Mutating a minibinder against a Chitiniphilus chemotaxis protein

The target is a chemotaxis protein from Chitiniphilus.

Target sequence: MDFDHAIMAHAEWRLKFTLAIGRQEQIDVAHVDADDCCTLGVWLKGDAGQLFGKLPAWADCVRLHEQFHHEASKVAATINGGHYYEAENMLLPGSSYCQASNELTGALNQLRDQAGL

Starting binder sequence: SRRRLIRALRELDEEDLRRVLTMMLFGYDRNPDARRQMRRFIENLIDNSDNEEVREAFRAYLDTIDAMRDIIDDAERYRALLRLLREILRHI

A model of the two together, with the target as the first chain:
């Protein structure tokens, strides 16, 4: 697993949402679970679960990855509803979206450290 | 200057440009680990670039981010970055 790539792929959703808000464009909700993001989910529940499932950071990553996609889906739905001012506020520092994004990044770094990777 | 940063961003391929713009937004999060990840990513781009203009522009960007740390209000910093990003996008 390339942790830096996985972290960046999830971080890129903030840019995608910011661009869609500014351009007043639709988000393809299916692509909220883009292959790079889905790759992390598959790895977490597959090989990582078998190899590192006893590490506390693994359970955190599984939970926080699901929480991130929940928050991202809410932002995407708000953009697709045409509520661009609300969507921009959902991306501000301190928002639940930003908290989910930051916690996932932290948990992935902790899993890398605990797994010796 | 801002014009120098815009020229350097135009030299990047689409994937690297998306990553850099993402890191610009990410760098104002309240999470120190996220900010450290951003800085490490930009420093790696500098180290791996053969283009001196690109390296200089990213070093100037890191200096700008460091200077913005004195702004206490996180939302104010974030909105300043949004204004910069919008200007960059008008020229790309």
């Amino acid at each position: 697993m390339d942790f830096d790539h996985a972290i960046m792929a999830h971080a890129e959703w903030r840019l995608k949402f910011t661009l869609a808000i500014g351009r007043q464009e639709q988000i393809d909700v299916a692509h909220v679970d883009a292959d790079d993001c889905c790759t992390l989910g598959v790895w977490l529940k597959g090989d990582a679960g078998q190899l590192f499932g006893k590490l506390p950071a693994w359970a955190d990553c599984v939970r926080l990855h699901e929480q991130f996609h929940h928050e991202a889906s809410k932002v995407a739905a708000t953009i697709n509803g045409g509520h661009y001012y609300e969507a921009e506020n959902m991306l501000l520092p301190g928002s639940s979206y930003c908290q989910a994004s930051n916690e996932l990044t932290g948990a992935l770094n902790q899993l890398r450290d605990q797994a010796g990777l | 200057s801002r014009r120098r940063l815009i020229r350097a961003l135009r030299e990047l391929d689409e994937e690297d440009l998306r990553r850099v713009l993402t890191m610009m937004l990410f760098g104002y999060d309240r999470n120190p680990d996220a900010r450290r990840q951003m800085r490490r990513f930009i420093e790696n781009l500098i180290d791996n670039s053969d283009n001196e203009e690109v390296r200089e522009a990213f070093r100037a960007y890191l200096d700008t981010i460091d200077a913005m740390r004195d702004i206490i209000d996180d939302a104010e910093r974030y909105r300043a970055l949004l204004r910069l990003l919008r200007e960059i996008l008008r020229h790309i």

All structures and effects on binding here are computed predictions, presumably reasonable but never measured.

Step 1 makes p.Leu25Ile and p.Tyr78Glu in the binder. Leu25 in helix 2 rests against target Arg14 and Leu15, and Tyr78 in helix 5 against target Leu92 and Pro93. Status of the pair: predicted affinity greatly diminished versus the start, which remains the running best. No reliable complex emerges. Either the altered branching or the loss of an aromatic ring could spoil the fit.

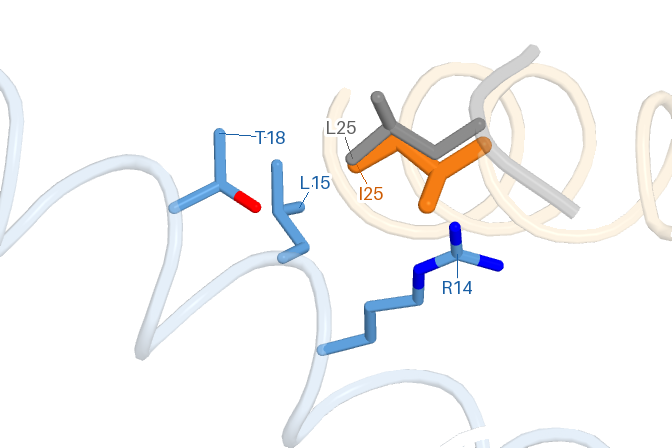
Binder p.Leu25Ile, with the old side chain gray, the new one orange, and target Arg14, Leu15 and Thr18 blue. Throughout, dashed lines are the polar contacts of just the one model drawn; a bond that most other predictions lack is treated as absent in the text.

Step 2 makes p.Arg30Asp in a binder loop, where the arginine grazes target Pro93 and Gly94. The variant is predicted to bind more strongly, and it becomes the running best. Asp30 has no lasting target contact, but binder Phe26 now reaches target Ile7 and Thr105. Shedding a long, positive side chain may let the neighboring helix settle better.

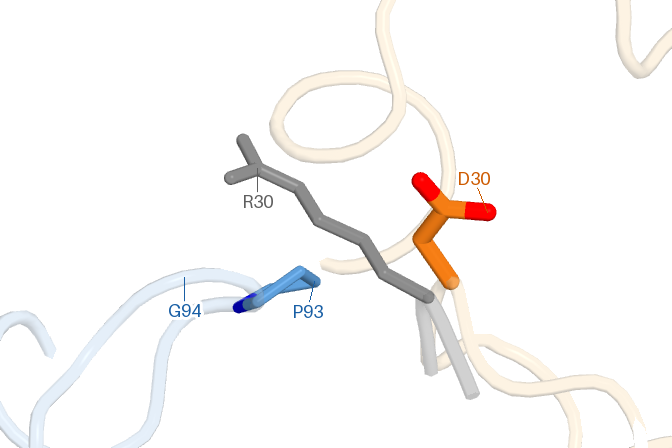
Binder p.Arg30Asp beside target Pro93 and Gly94.

In step 3 the binder is changed by p.Leu25Glu and p.Arg40Lys. Leu25 touches target Arg14 and Leu15, with a backbone hydrogen bond to Arg14, while Arg40 in helix 3 forms a salt bridge with target Asp4. What follows for predicted binding is severe impairment, and both are dropped. The binder's placement becomes uncertain. Burying a charge at position 25 seems the likelier cause, though neither mutation is tested alone.

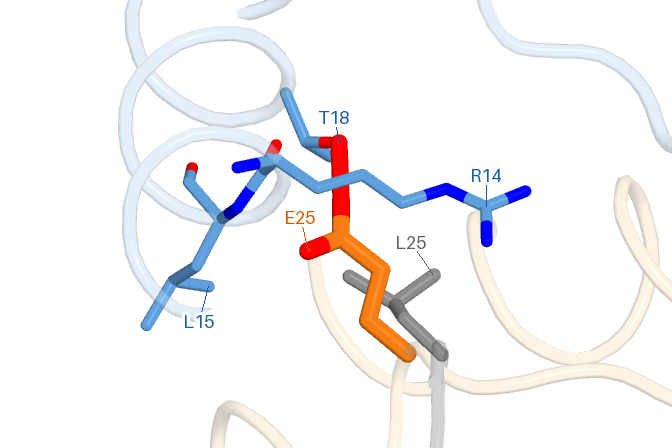
Binder p.Leu25Glu with target Arg14, Leu15 and Thr18.

Step 4 makes p.Arg18Met in helix 2, where the arginine pairs with target Glu12 and leans on target Leu15. Once it is in the sequence, affinity is expected to be lower, so Arg18 stays. Methionine keeps the Leu15 contact but cannot form the salt bridge, a plausible source of the loss. Binder Leu25 also lets go of target Arg14.

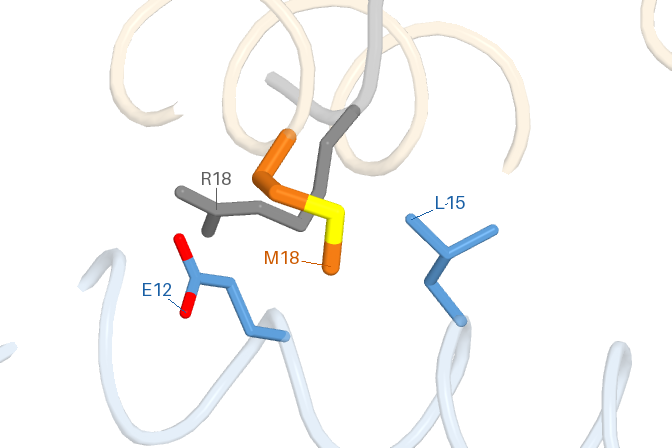
Binder p.Arg18Met with target Glu12 and Leu15.

Step 5 combines p.Leu25Val and p.Asp33Glu. Leu25 lies against target Arg14 and Leu15, whereas Asp33 in helix 3 only brushes target Gly106. Status of these mutations: modelled affinity sharply diminished versus the running best, and neither is kept. There is no dependable bound arrangement to inspect. Valine is hydrophobic but may be too short to fill leucine's place.

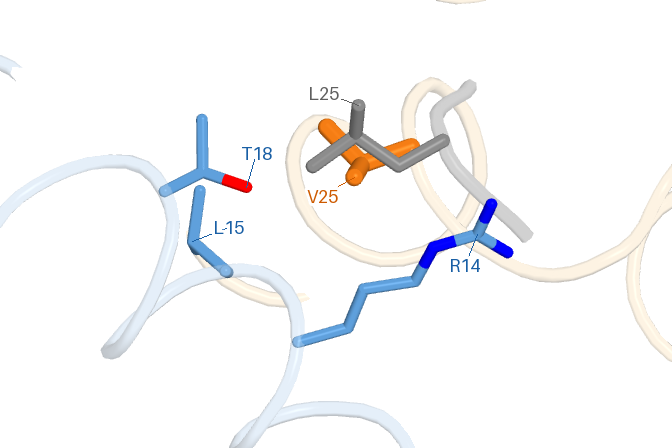
Binder p.Leu25Val with target Arg14, Leu15 and Thr18.

Step 6 makes p.Leu21Lys and p.Leu25Ala. These leucines, a turn apart in helix 2, both touch target Leu15, and Leu25 also meets target Arg14. The variant is predicted to bind far less strongly and is set aside. Its position on the target is unresolved. Adding a charge while shrinking its neighbor presumably strips the hydrophobic cover from Leu15.

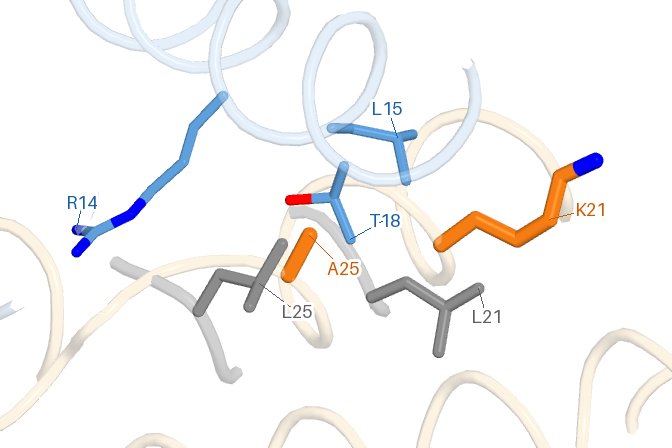
Binder p.Leu25Ala and p.Leu21Lys with target Arg14, Leu15 and Thr18.

In step 7 the binder is changed by p.Asp74Ile in helix 5, where the aspartate sits against target Pro93. What follows for computed binding is enhancement, giving a new running best. Ile74 keeps that contact, and a hydrocarbon side chain likely suits the nonpolar proline ring better. Farther along, the backbones of binder Leu89 and Ile92 gain hydrogen bonds to target Arg23.

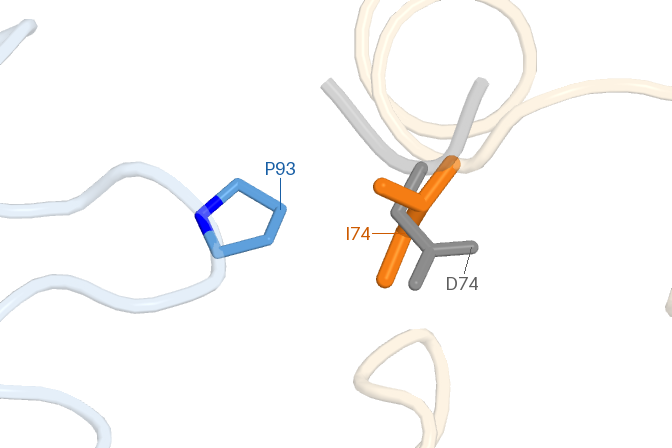
Binder p.Asp74Ile beside target Pro93.

Step 8 makes p.Ala34Met in helix 3, where the alanine just reaches target Asn102. With it in the sequence, affinity is predicted to be much lower, so Ala34 stays. Met34 presses on target Thr105, while in helix 2 Arg18 leaves target Leu15, Phe26 leaves target Ile7, and Leu25 loses its hydrogen bond. The added bulk may lever that helix out of position, despite new contacts elsewhere.

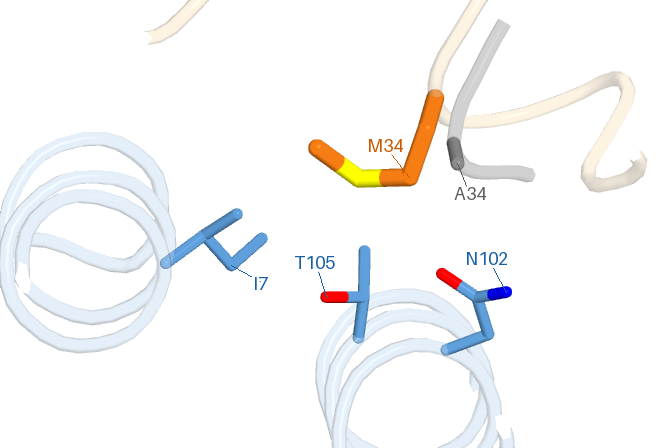
Binder p.Ala34Met with target Ile7, Asn102 and Thr105.

Step 9 pairs p.Asn31Tyr with p.Arg40Asp. Loop residue Asn31 touches target Asn102, and Arg40 bridges to target Asp4 while lying near the like charge of target Arg112. Status of the pair: predicted affinity diminished, and the running best stands. Tyr31 adds contact with target Gln99, but Asp40 finds no partner and the backbone bonds to target Arg23 disappear. These polar losses may outweigh the extra packing.

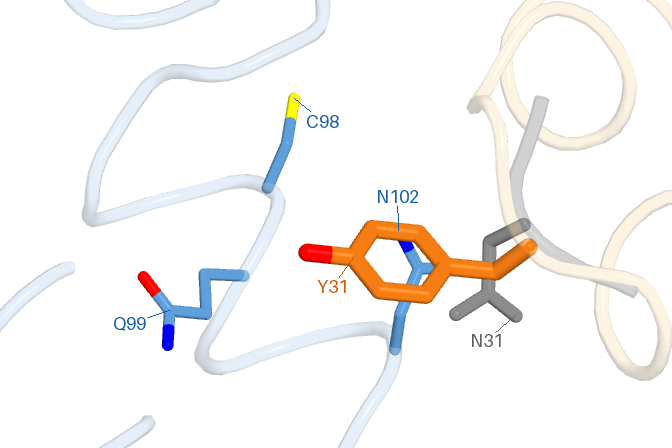
Binder p.Asn31Tyr with target Cys98, Gln99 and Asn102.

Step 10 makes p.Met23Leu and p.Ile92Val. Met23 in helix 2 contacts target Met8, and the terminal Ile92 bonds through its backbone to target Arg23. The variant is expected to bind less strongly and is dropped. Leu23 still meets Met8, but binder Phe41 no longer does, and Val92 releases Arg23. Loosening at either site could be responsible.

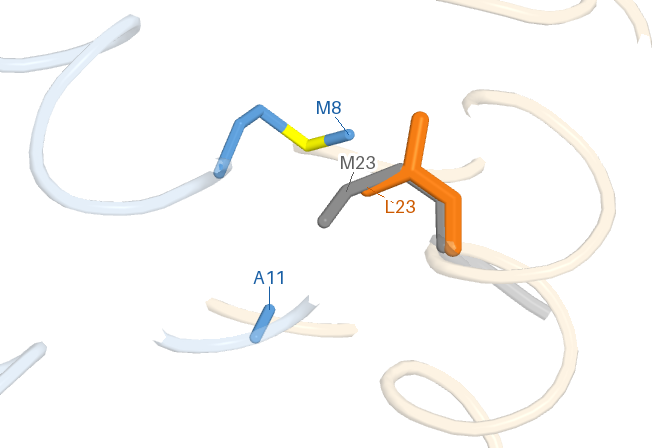
Binder p.Met23Leu with target Met8 and Ala11.

In step 11 the binder is changed by p.Val54Ile and p.Leu89Asp. Val54 in helix 4 has no regular target partner, while Leu89 in helix 5 touches target Leu19 and offers its backbone to target Arg23. The predicted consequence is enhanced binding, and both join the running best. Asp89 keeps the Leu19 contact and forms a salt bridge with Arg23, while Ile54 stays off the interface. The new charge pair plausibly outweighs the lost Arg40 salt bridge and Ile92 hydrogen bond, though Ile54 may contribute indirectly.

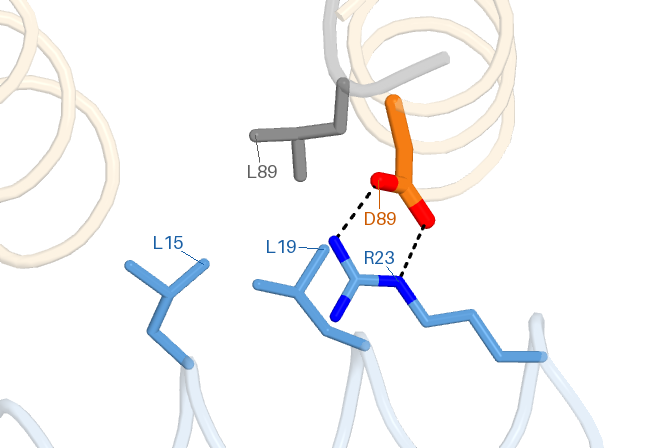
Binder p.Leu89Asp with target Leu15, Leu19 and Arg23.

Step 12 makes p.Arg19Gln and p.Arg83Asp. Arg19 in helix 2 lies along target Met8, and Arg83 in helix 5 has no stable target contact. Once they are in the sequence, expected affinity is about unchanged, and neither is adopted. Gln19 still touches Met8 and Asp83 remains unengaged, suggesting that neither positive charge is essential.

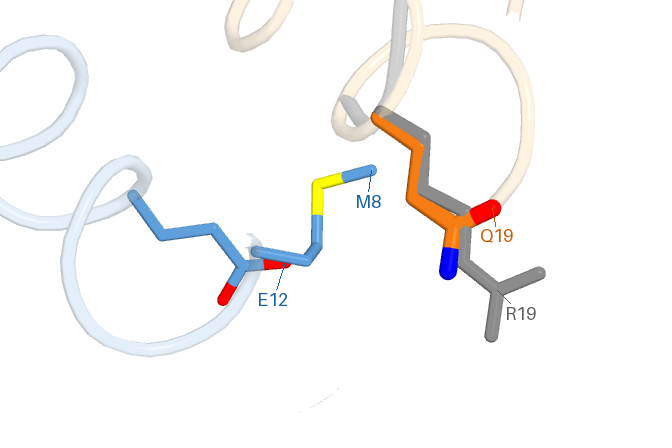
Binder p.Arg19Gln with target Met8 and Glu12.

Step 13 combines p.Phe26Glu and p.Ala67Arg. Phe26 nestles among target Ile7, Ala11 and Thr105, while Ala67 in helix 4 is off the interface. Status of the pair: computed affinity diminished versus the running best, so both are discarded. Glu26 keeps Ala11 and pairs with target Arg14 but gives up the other contacts, and binder Asp29 loses a hydrogen bond to target Asn102. Arg67 finds no target partner. A salt bridge seems a poor exchange for aromatic packing here.

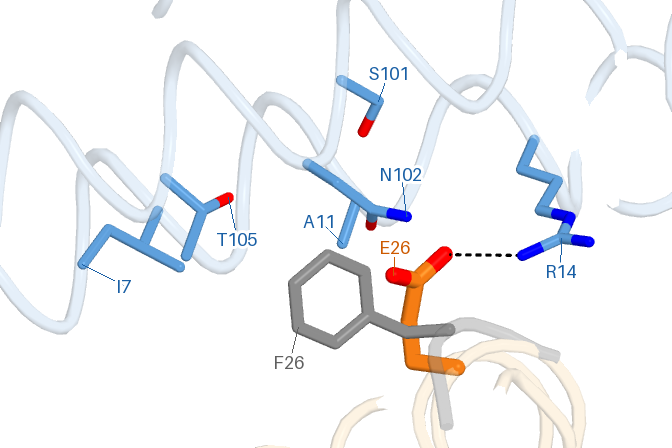
Binder p.Phe26Glu with target residues including Ile7, Ala11, Arg14 and Thr105.

Step 14 makes p.Leu82Arg in helix 5, where the leucine rests on target Glu88. The variant is predicted to bind less strongly, so Leu82 stays. Arg82 adds a salt bridge with Glu88, while binder Arg79 loses touch with target Leu92. Crowding another positive charge between binder Arg79 and Arg86 may cost more than the bridge returns.

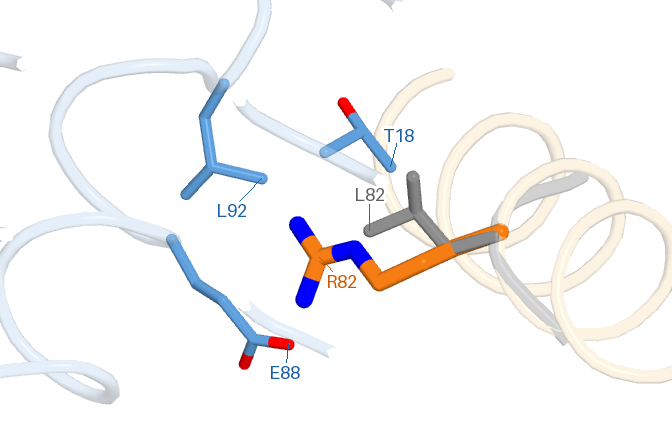
Binder p.Leu82Arg with target Thr18, Glu88 and Leu92.

In step 15 the binder is changed by p.Arg19Gln alone, at the arginine touching target Met8. What follows for modelled binding is essentially no net effect, and the running best keeps Arg19. Glutamine preserves the contact, which apparently depends on the side chain's carbon stem more than its charge.

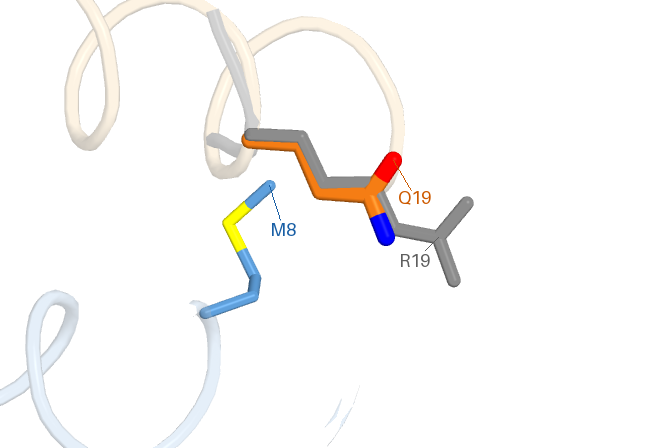
Binder p.Arg19Gln beside target Met8.

Step 16 makes p.Tyr78Ala and p.Leu85Phe in helix 5. Tyr78 covers target Leu92 and Pro93 and hydrogen bonds to the backbone of target Leu91, while Leu85 skims target Leu15 and Thr18. With both in the sequence, affinity is predicted to be far lower, and neither is kept. Ala78 retains only Pro93, and Phe85 settles on Leu15. Losing tyrosine's ring and hydroxyl is the likely cost, though the bulkier Phe85 may share the blame.

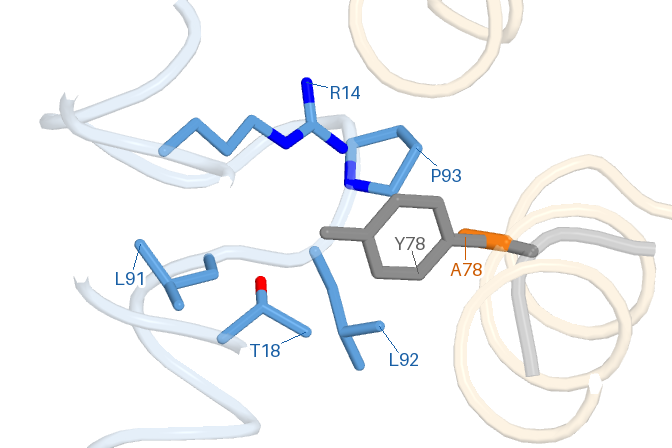
Binder p.Tyr78Ala with target residues including Leu91, Leu92 and Pro93.

Step 17 makes p.Met38Ala in helix 3 and p.Ala75Arg in helix 5. Neither original residue consistently touches the target. Status of the pair: predicted affinity improved over the running best, and both are carried forward. Ala38 stays out of contact and Arg75 only grazes target Pro93, but binder Asp30 now meets Pro93 and hydrogen bonds to the backbone of target Gly94. Helix 2 both gains and loses contacts. A better seated loop may explain the benefit, which cannot be assigned to either mutation.

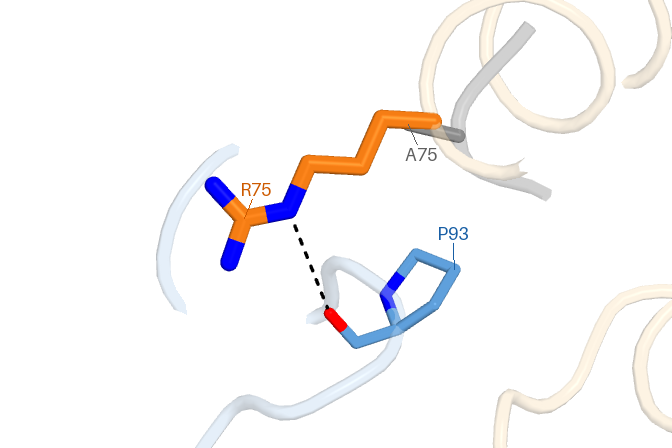
Binder p.Ala75Arg beside target Pro93.

Step 18 makes p.Leu9His in helix 1 and p.Asp70Glu in helix 4, both at positions without lasting target contact. The variant is expected to bind much less strongly and is dropped. The new residues also stay off the target, and the small shifts elsewhere do not explain the result. Histidine might disturb the binder's own hydrophobic packing.

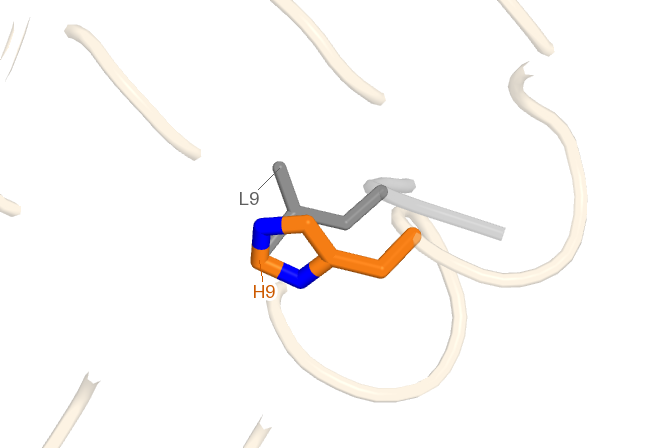
Binder p.Leu9His, with no target residue near enough to draw.

In step 19 the binder is changed by p.Asp29Phe and p.Tyr78Glu. Loop residue Asp29 forms a salt bridge with target Arg14 and a hydrogen bond with target Asn102, and Tyr78 spans target Leu91, Leu92 and Pro93. What follows for predicted binding is heavy impairment, so the running best stands. Phe29 finds no steady partner, while Glu78 pairs with Arg14 but keeps only Pro93 from its former patch. The relocated salt bridge apparently cannot repay the combined losses.

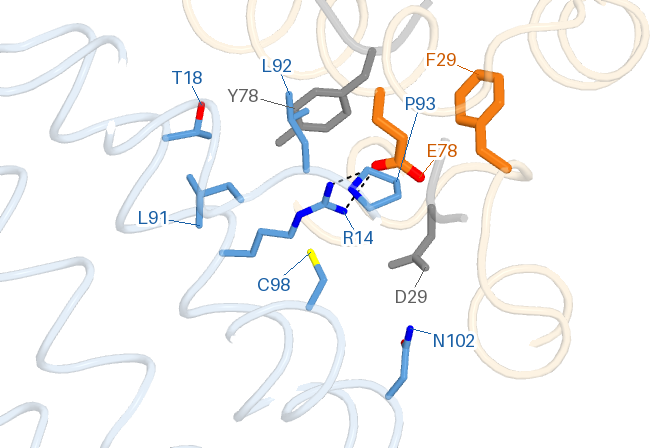
Binder p.Tyr78Glu and p.Asp29Phe with target residues including Arg14, Leu91, Leu92, Pro93 and Asn102.

The best design overall comes from step 17 and carries p.Arg30Asp, p.Met38Ala, p.Val54Ile, p.Asp74Ile, p.Ala75Arg and p.Leu89Asp. It is predicted to bind far more strongly than the start, with a confidently modelled interface.

Final binder sequence: SRRRLIRALRELDEEDLRRVLTMMLFGYDDNPDARRQARRFIENLIDNSDNEEIREAFRAYLDTIDAMRDIIDIRERYRALLRLLREIDRHI

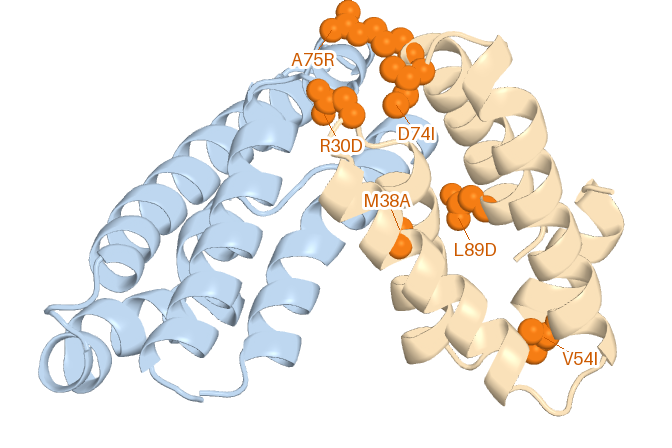
The whole final complex, with the target pale blue, the binder pale orange, and side chains that differ from the start as orange spheres.

The predictions favor a binder that lays hydrophobic side chains from helices 2 and 5 against this target and borders them with complementary charges. On helix 2, that means Leu21 and Leu25 over target Leu15, Thr22 and the aromatic Phe26 by target Ala11, and Met23 on target Met8. Position 19 accepts arginine or glutamine. On helix 5, it means nonpolar Ile74 on target Pro93, Tyr78 with its ring and hydroxyl at target Leu91 to Pro93, and leucine rather than arginine at position 82.

The favored charge pairs join binder Arg18 to target Glu12, binder Asp29 to target Arg14, binder Arg86 to target Glu88, and binder Asp89 to target Arg23. In the binder loop, aspartate fares better than arginine at position 30.

The predictions disfavor bulk at binder position 34 and trading the packing of Phe26, Tyr78 or Leu82 for a salt bridge. Every variant that replaces Leu25 or Tyr78 is predicted to bind far more weakly, although each carries a second mutation. Positions away from the interface also deserve care, since mutations there can move predicted affinity in either direction.